# Recognition of SsrA-binding protein by a helical minibinder

The surface covered on bacterial SsrA-binding protein is a stretch of β-strand flanked by helices and loops. It presents aromatic and aliphatic side chains and exposed backbone groups, bordered by many lysines and arginines. The binder is a 65-residue minibinder with three helices.

Target sequence: MNSKKQQGDGEKIVAANRKAFHDYFILERLEVGIALVGSEMRPCREGRVTLKDSYAEEIGGQLWLHDMHIGSNPFSNRMDHEPERKRRLLAHKSEIIKWGYKVRTSSMTIVPLKVYFKNGKVKVELGLAKGKAKYDKREALQKKDAKRDAERELGGRY

Starting binder sequence: SPEDAFHKYNFTPDQFVVLGEIQRQQLAEFDEIEANAPEMLQDEMLHAVADKYVAKTQAYIRAVQ

Here is the predicted structure of the unmutated complex.
């Protein structure tokens, strides 16, 4: 077998978060690892992962992923996981600190964009996300009228 | 640096209009992929389009800083 399947970066998408791209402006992305327990591996291989309402936060220099659902493993003979348990994300400390600061100072959130297998390990791509509800179509039209009065938005009084 | 993050990502109303246009272009390409591409390739293709538009967004942000 040639290695073309593996050369496709060996990635197999487990779950994608299409809703995030509708709800947010995605400003930055970051690949991280995730600390899973053994009962979670088979559901991940089977694609039983849901991302659409999940988010990540920085607490004390660590990233935690909340509300990601990993389906139950009925073949776990000893211990099954809580499907929506909080999970630690594995990233370089400098990136964790930088993203935590950006979130706290700029009204942003961290959302998972996809979960995938890479070289036999589960990875998560995070997005640094800015909400867009403040600038819906009606508000943009109203701001156009106010902009005419304000002219100097760049020198800007608000 | 950390001090710059406040100004970098706290956009003016006009800047949000431009970001909105970039996103509308992204979503139009998503719609095209969802309508026309083989279903098993769609997630990969959608994420490739997302990569492009994250880059466009960052290029715009750098231009207005």

All structures and outcomes here are a computational model's reading of the interface, and none is a laboratory measurement. Each design makes one mutation in the current lead, the best design so far, which at first is the starting binder.

## 1. p.Gln58Ile

Binder Gln58, in helix 3, hydrogen-bonds to the backbone of target Leu27. Isoleucine here is predicted to impair binding. The binder can no longer be placed reliably, plausibly because a hydrocarbon side chain cannot supply that bond.

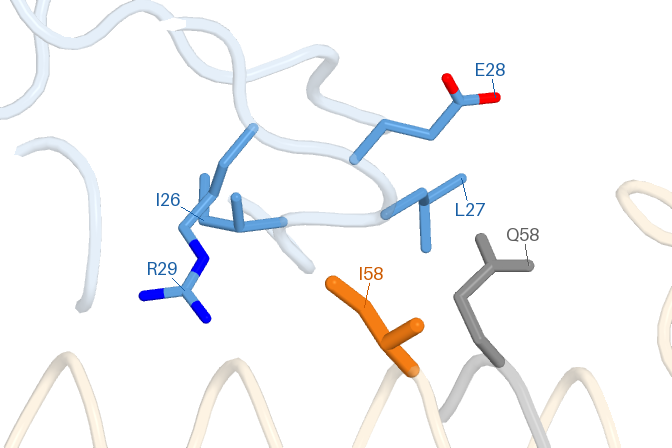
The p.Gln58Ile site, with the old side chain in gray, the new one in orange and target Ile26 to Arg29 in blue. Dashes in these pictures mark polar contacts in a single prediction; the description keeps to bonds found in a majority of the models.

## 2. p.His7Arg

Binder His7, in the loop after helix 1, has no steady partner on the target. Arginine is expected to help, and this design becomes the current lead. Arg7 only grazes target Lys102, but the binder shifts and engages helix 1: its Asp4 gains a backbone hydrogen bond with target Lys102, while its Ala5 and Phe6 meet target Lys98 and Tyr101, respectively. The benefit probably comes through these neighbors.

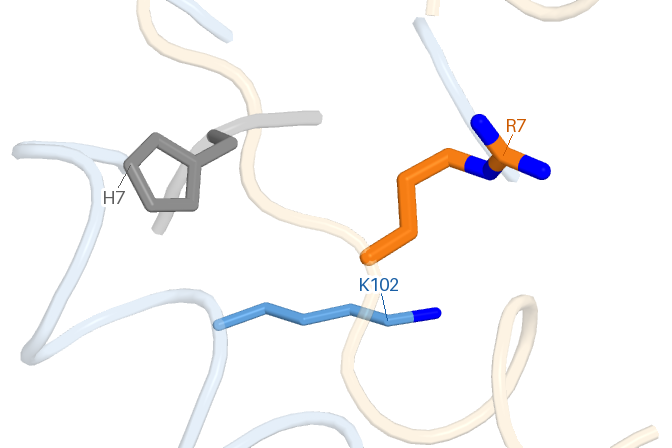
The p.His7Arg site beside target Lys102, with the two binders superimposed.

## 3. p.Phe30Trp

Binder Phe30, in helix 2, rests against target Phe21. The predicted effect of tryptophan is strongly negative. No dependable arrangement of the complex emerges, suggesting that the larger double ring does not fit this aromatic pairing.

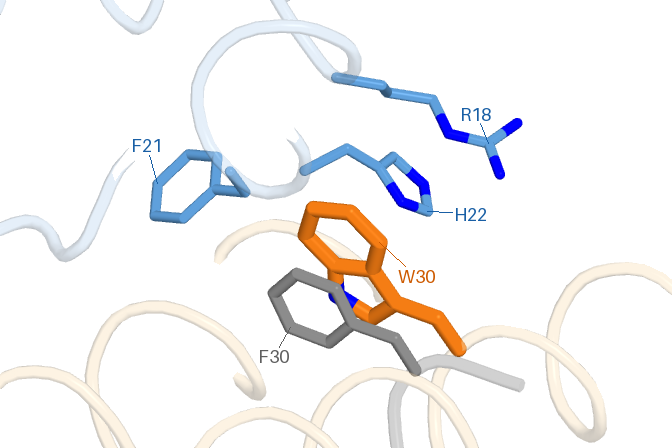
The p.Phe30Trp site with target Arg18, Phe21 and His22.

## 4. p.His47Asp

Binder His47, in helix 3, lies against target Phe21, Leu113 and Lys114. Aspartate is predicted to improve binding and is carried forward. Asp47 forms salt bridges with target Arg29 and Lys114. These apparently outweigh both the nearby negative charge of target Glu125 and the lost packing, which includes that of binder Leu46 on target Arg18.

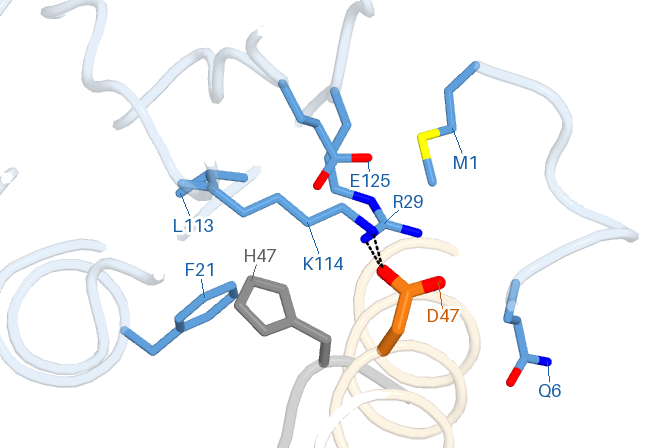
The p.His47Asp site with target residues including Phe21, Arg29, Lys114 and Glu125.

## 5. p.Phe16Ile

Binder Phe16, in helix 2, contacts target Phe25 and Lys130. Isoleucine is expected to hurt, so the current lead stands. Ile16 keeps target Phe25 but exchanges Lys130 for Tyr135, and the contacts of binder helix 1 rearrange. A smaller, branched side chain probably fills this space less well than a flat ring.

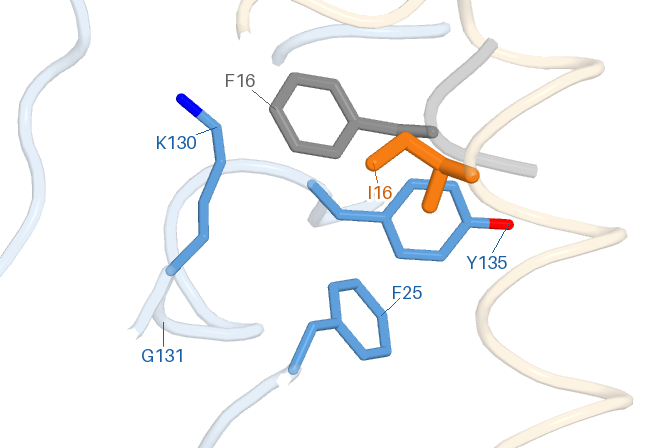
The p.Phe16Ile site among target Phe25, Lys130, Gly131 and Tyr135.

## 6. p.Ala48Lys

Binder Ala48, in helix 3, makes no lasting contact with the target. The predicted effect of lysine is roughly neutral, and the mutation is not kept. Lys48 finds no steady partner either, so its charge presumably stays in solvent.

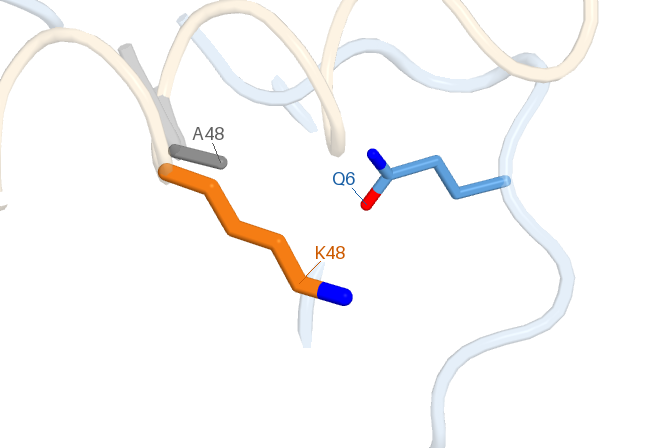
The p.Ala48Lys site with target Gln6.

## 7. p.Gln58Asn

Asparagine shortens binder Gln58, the partner of the target Leu27 backbone, by one methylene group. This is predicted to impair binding severely, and the model finds no trustworthy placement. Together with isoleucine, it suggests that the site needs both a polar group and sufficient reach. The contacts do not explain why asparagine costs more.

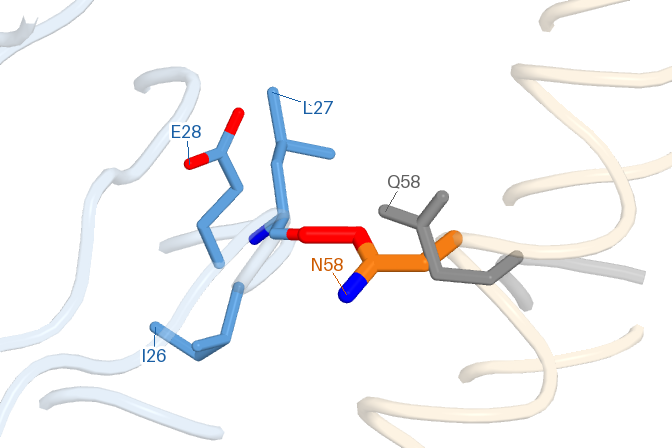
The p.Gln58Asn site with target Ile26, Leu27 and Glu28.

## 8. p.Phe16Leu

Leucine replaces the ring of binder Phe16, which lies on target Phe25 and Lys130. The predicted effect is strongly negative. Leu16 touches only target Tyr135, and binder Tyr9 loses its backbone hydrogen bond with target Lys130. Losing target Phe25, which isoleucine retains, may account for the larger penalty.

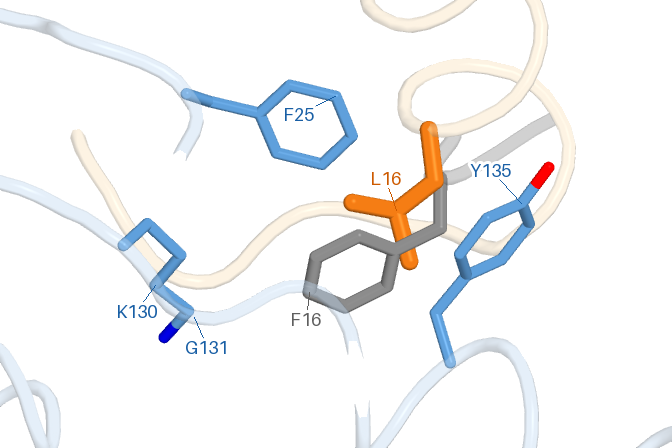
The p.Phe16Leu site among target Phe25, Lys130, Gly131 and Tyr135.

## 9. p.Leu19Gln

Binder Leu19, in helix 2, also sits against target Phe25. Glutamine is expected to hurt badly. The modelled complex becomes uncertain, probably because a polar amide is a poor cover for a nonpolar ring.

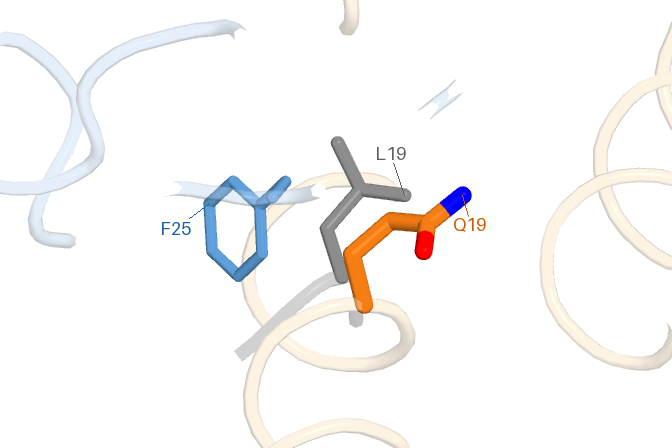
The p.Leu19Gln site beside target Phe25.

## 10. p.Gln23His

Binder Gln23, in helix 2, hydrogen-bonds to target Lys132 and to the backbone of target Phe21 and Tyr24, while lying against Phe25 and Lys132. Histidine is predicted to improve binding and joins the current lead. His23 preserves these interactions and adds packing with target His22, although binder Leu27 parts from target Phe21. The imidazole ring likely offers similar hydrogen bonding on a broader, stiffer frame.

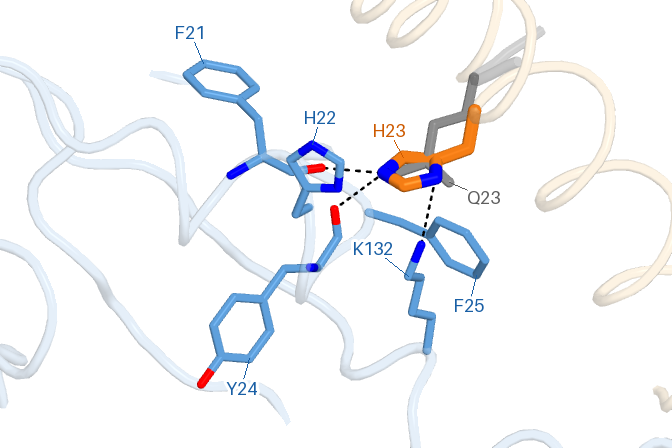
The p.Gln23His site with target Phe21, His22, Tyr24, Phe25 and Lys132.

## 11. p.Ala5Gln

Binder Ala5, in helix 1, nestles against target Lys98. The predicted effect of glutamine is negative. Gln5 merely brushes target Lys102, and binder Asp4, Phe6 and Lys8 lose their contacts with target Lys102, Tyr101 and Thr105, respectively. A small side chain seems to let this helix approach closely.

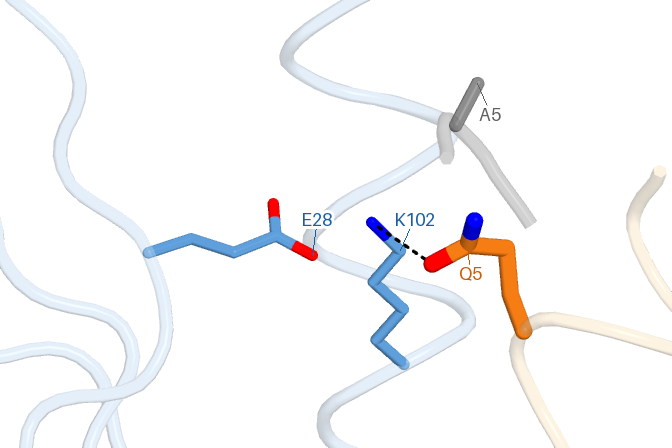
The p.Ala5Gln site with target Glu28 and Lys102, with the two binders superimposed.

## 12. p.Arg7Gln

Binder Arg7 makes only glancing contact with target Lys102. Glutamine is expected to hurt, so arginine stays. Gln7 has no steady partner, and the helix 1 contacts that arrive with arginine in design 2 disappear. This supports an indirect role for Arg7 in positioning the helix, though the mechanism is unclear.

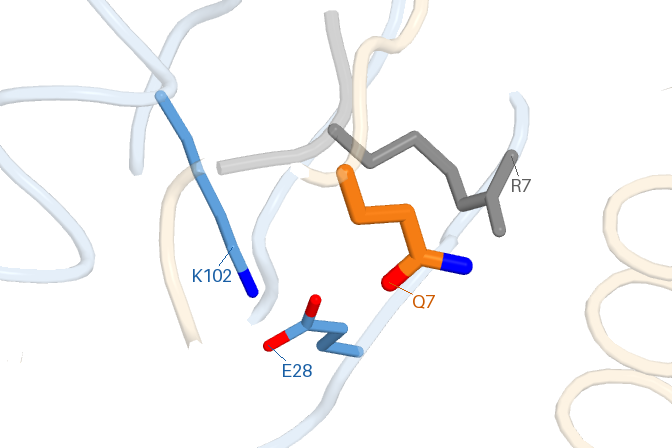
The p.Arg7Gln site with target Glu28 and Lys102.

## 13. p.Tyr9Arg

Binder Tyr9, in the loop after helix 1, fits among target Leu27, Glu28, Lys102, Met108 and Leu128. It hydrogen-bonds to Glu28 and has backbone hydrogen bonds with target Ser106 and Lys130. Arginine is predicted to impair binding severely. No reliable pose remains, plausibly because a flexible, charged side chain suits this partly nonpolar site poorly.

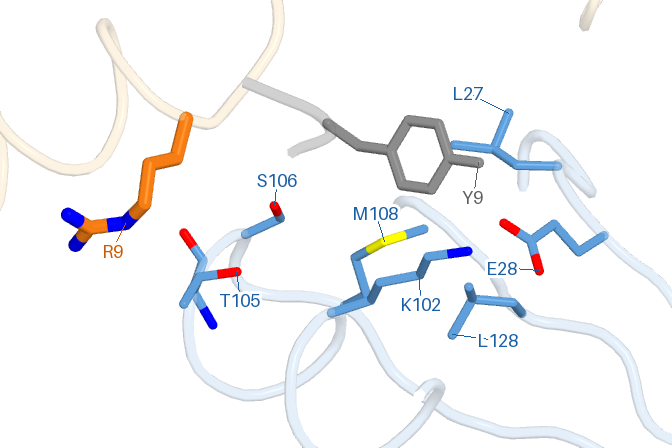
The p.Tyr9Arg site in superimposed binders, with target residues including Leu27, Glu28, Met108 and Leu128.

## 14. p.Val54His

Binder Val54, in helix 3, touches target Ile26 and Arg29. Histidine has a negative predicted effect. His54 meets target Glu28 and Arg29, the binder shifts, and its Tyr9 loses contact with target Ser106 and Leu128. The larger, more polar ring probably displaces the binder enough to disturb the loop.

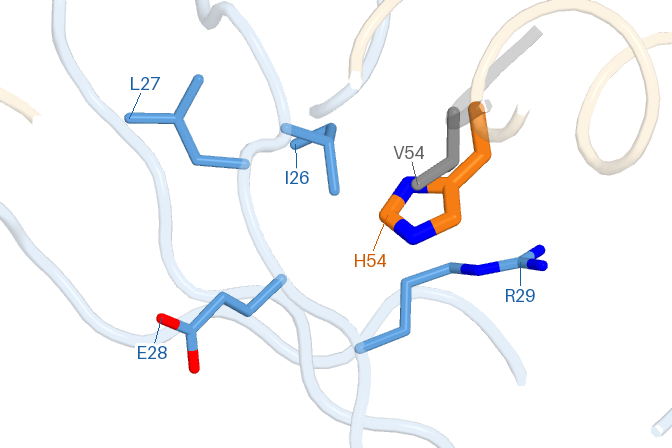
The p.Val54His site with target Ile26 to Arg29.

## 15. p.Asn10Phe

Binder Asn10, a loop residue, hydrogen-bonds to the backbone of target Thr105 and leans on Ser106. Phenylalanine is expected to hurt. Phe10 makes no steady contact, so the mutation appears to surrender a polar interaction without gaining any packing.

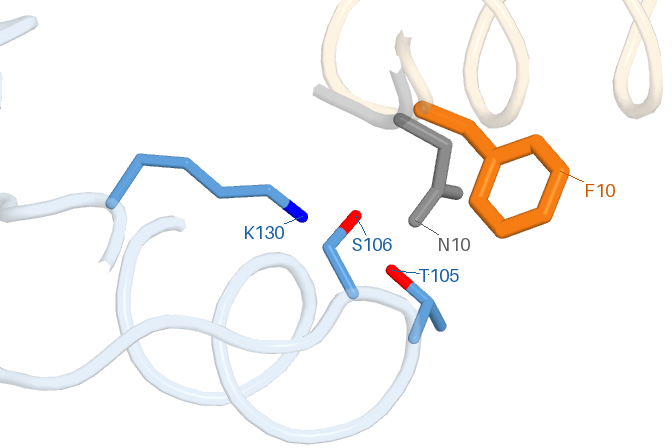
The p.Asn10Phe site with target Thr105, Ser106 and Lys130.

## 16. p.Phe16Leu

This mutation recurs in a binder that now carries His23, where Phe16 contacts target Phe25, Lys130 and Tyr135. It is again predicted to impair binding severely. This time the binder has no credible placement, which reinforces the inference that the site needs an aromatic ring's size and shape.

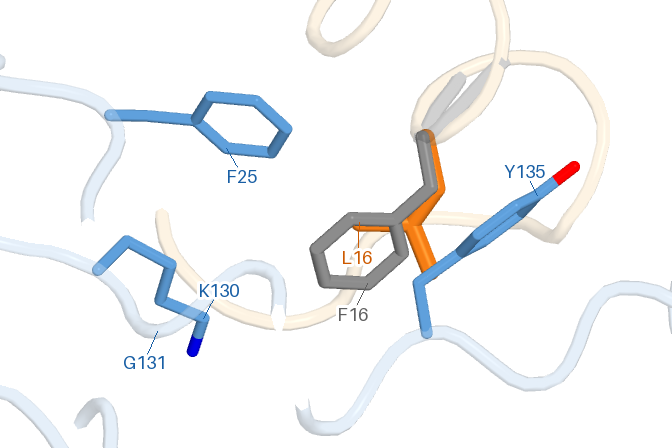
The p.Phe16Leu site in superimposed binders, with target Phe25, Lys130, Gly131 and Tyr135.

## 17. p.Tyr9Leu

Leucine replaces binder Tyr9, which hydrogen-bonds to target Glu28 and lies against target residues including Leu27, Met108 and Leu128. The predicted effect is strongly negative, and the docking becomes uncertain. Since neither leucine nor arginine substitutes, the site probably favors tyrosine's combination of ring and hydroxyl.

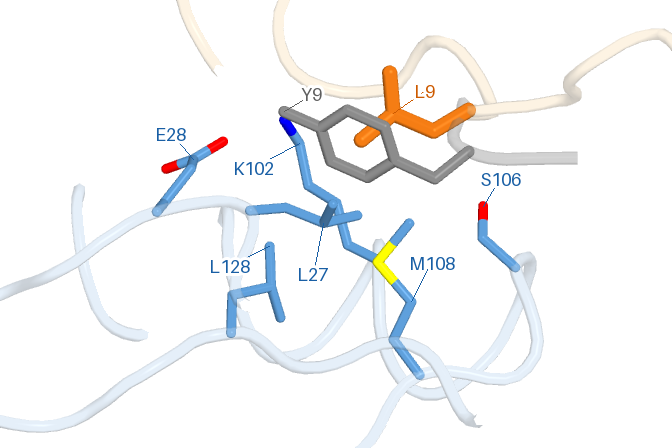
The p.Tyr9Leu site with target residues including Leu27, Glu28, Met108 and Leu128.

## 18. p.Thr57Tyr

Binder Thr57, in helix 3, scarcely reaches target Leu27. Tyrosine is expected to help and is kept. Tyr57 spreads across target Phe25, Ile26 and Leu27, and binder Val54 and Ile61 also meet target Leu27. Binder His23 gains a hydrogen bond to the backbone of target His22, while binder Lys8 leaves target Thr105. The ring likely fills a gap over the nonpolar strand.

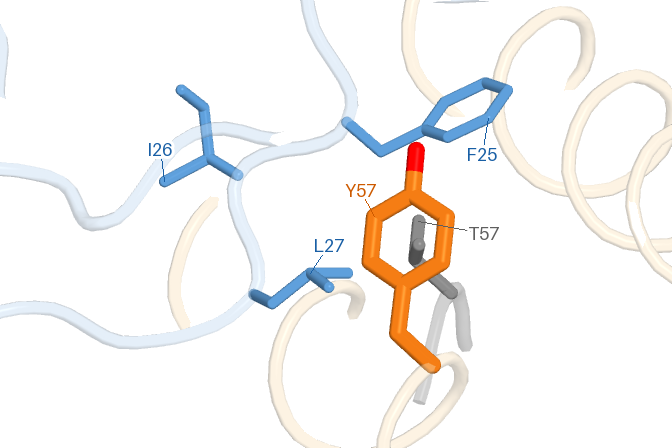
The p.Thr57Tyr site with target Phe25, Ile26 and Leu27.

## What the target wants from a binder

Design 18 is the best overall. It combines p.His7Arg, p.Gln23His, p.His47Asp and p.Thr57Tyr, has a confidently modelled interface, and is predicted to bind far better than the starting binder.

Final binder sequence: SPEDAFRKYNFTPDQFVVLGEIHRQQLAEFDEIEANAPEMLQDEMLDAVADKYVAKYQAYIRAVQ

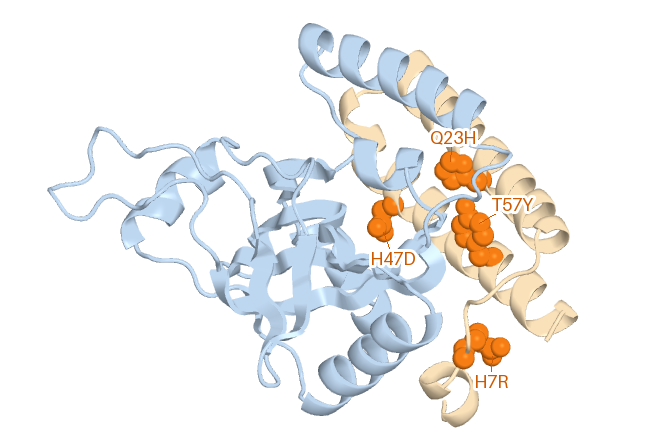
The final complex, with the target in pale blue, the binder in pale orange and side chains that differ from the start as orange spheres.

The predictions favor close nonpolar cover of the target strand from Phe25 to Leu27. The binder supplies it with aromatic rings at positions 9, 16 and 57, leucine at 19 and a compact valine at 54, while its Phe30 pairs with target Phe21 nearby.

Around this core, they favor polar side chains that reach the target's backbone, namely binder Asn10, His23 and Gln58, and an acidic residue at 47 facing target Arg29 and Lys114. Binder Arg7 and a small residue at 5 appear to keep helix 1 engaged, whereas position 48 tolerates lysine without benefit.

The predictions disfavor removing the binder's rings at 9 or 16, adding bulk at 5, 30 or 54, making 19 polar, and giving up hydrogen bonding at 10 or 58. Even conservative exchanges, such as glutamine to asparagine at 58 or phenylalanine to leucine at 16, carry large predicted penalties.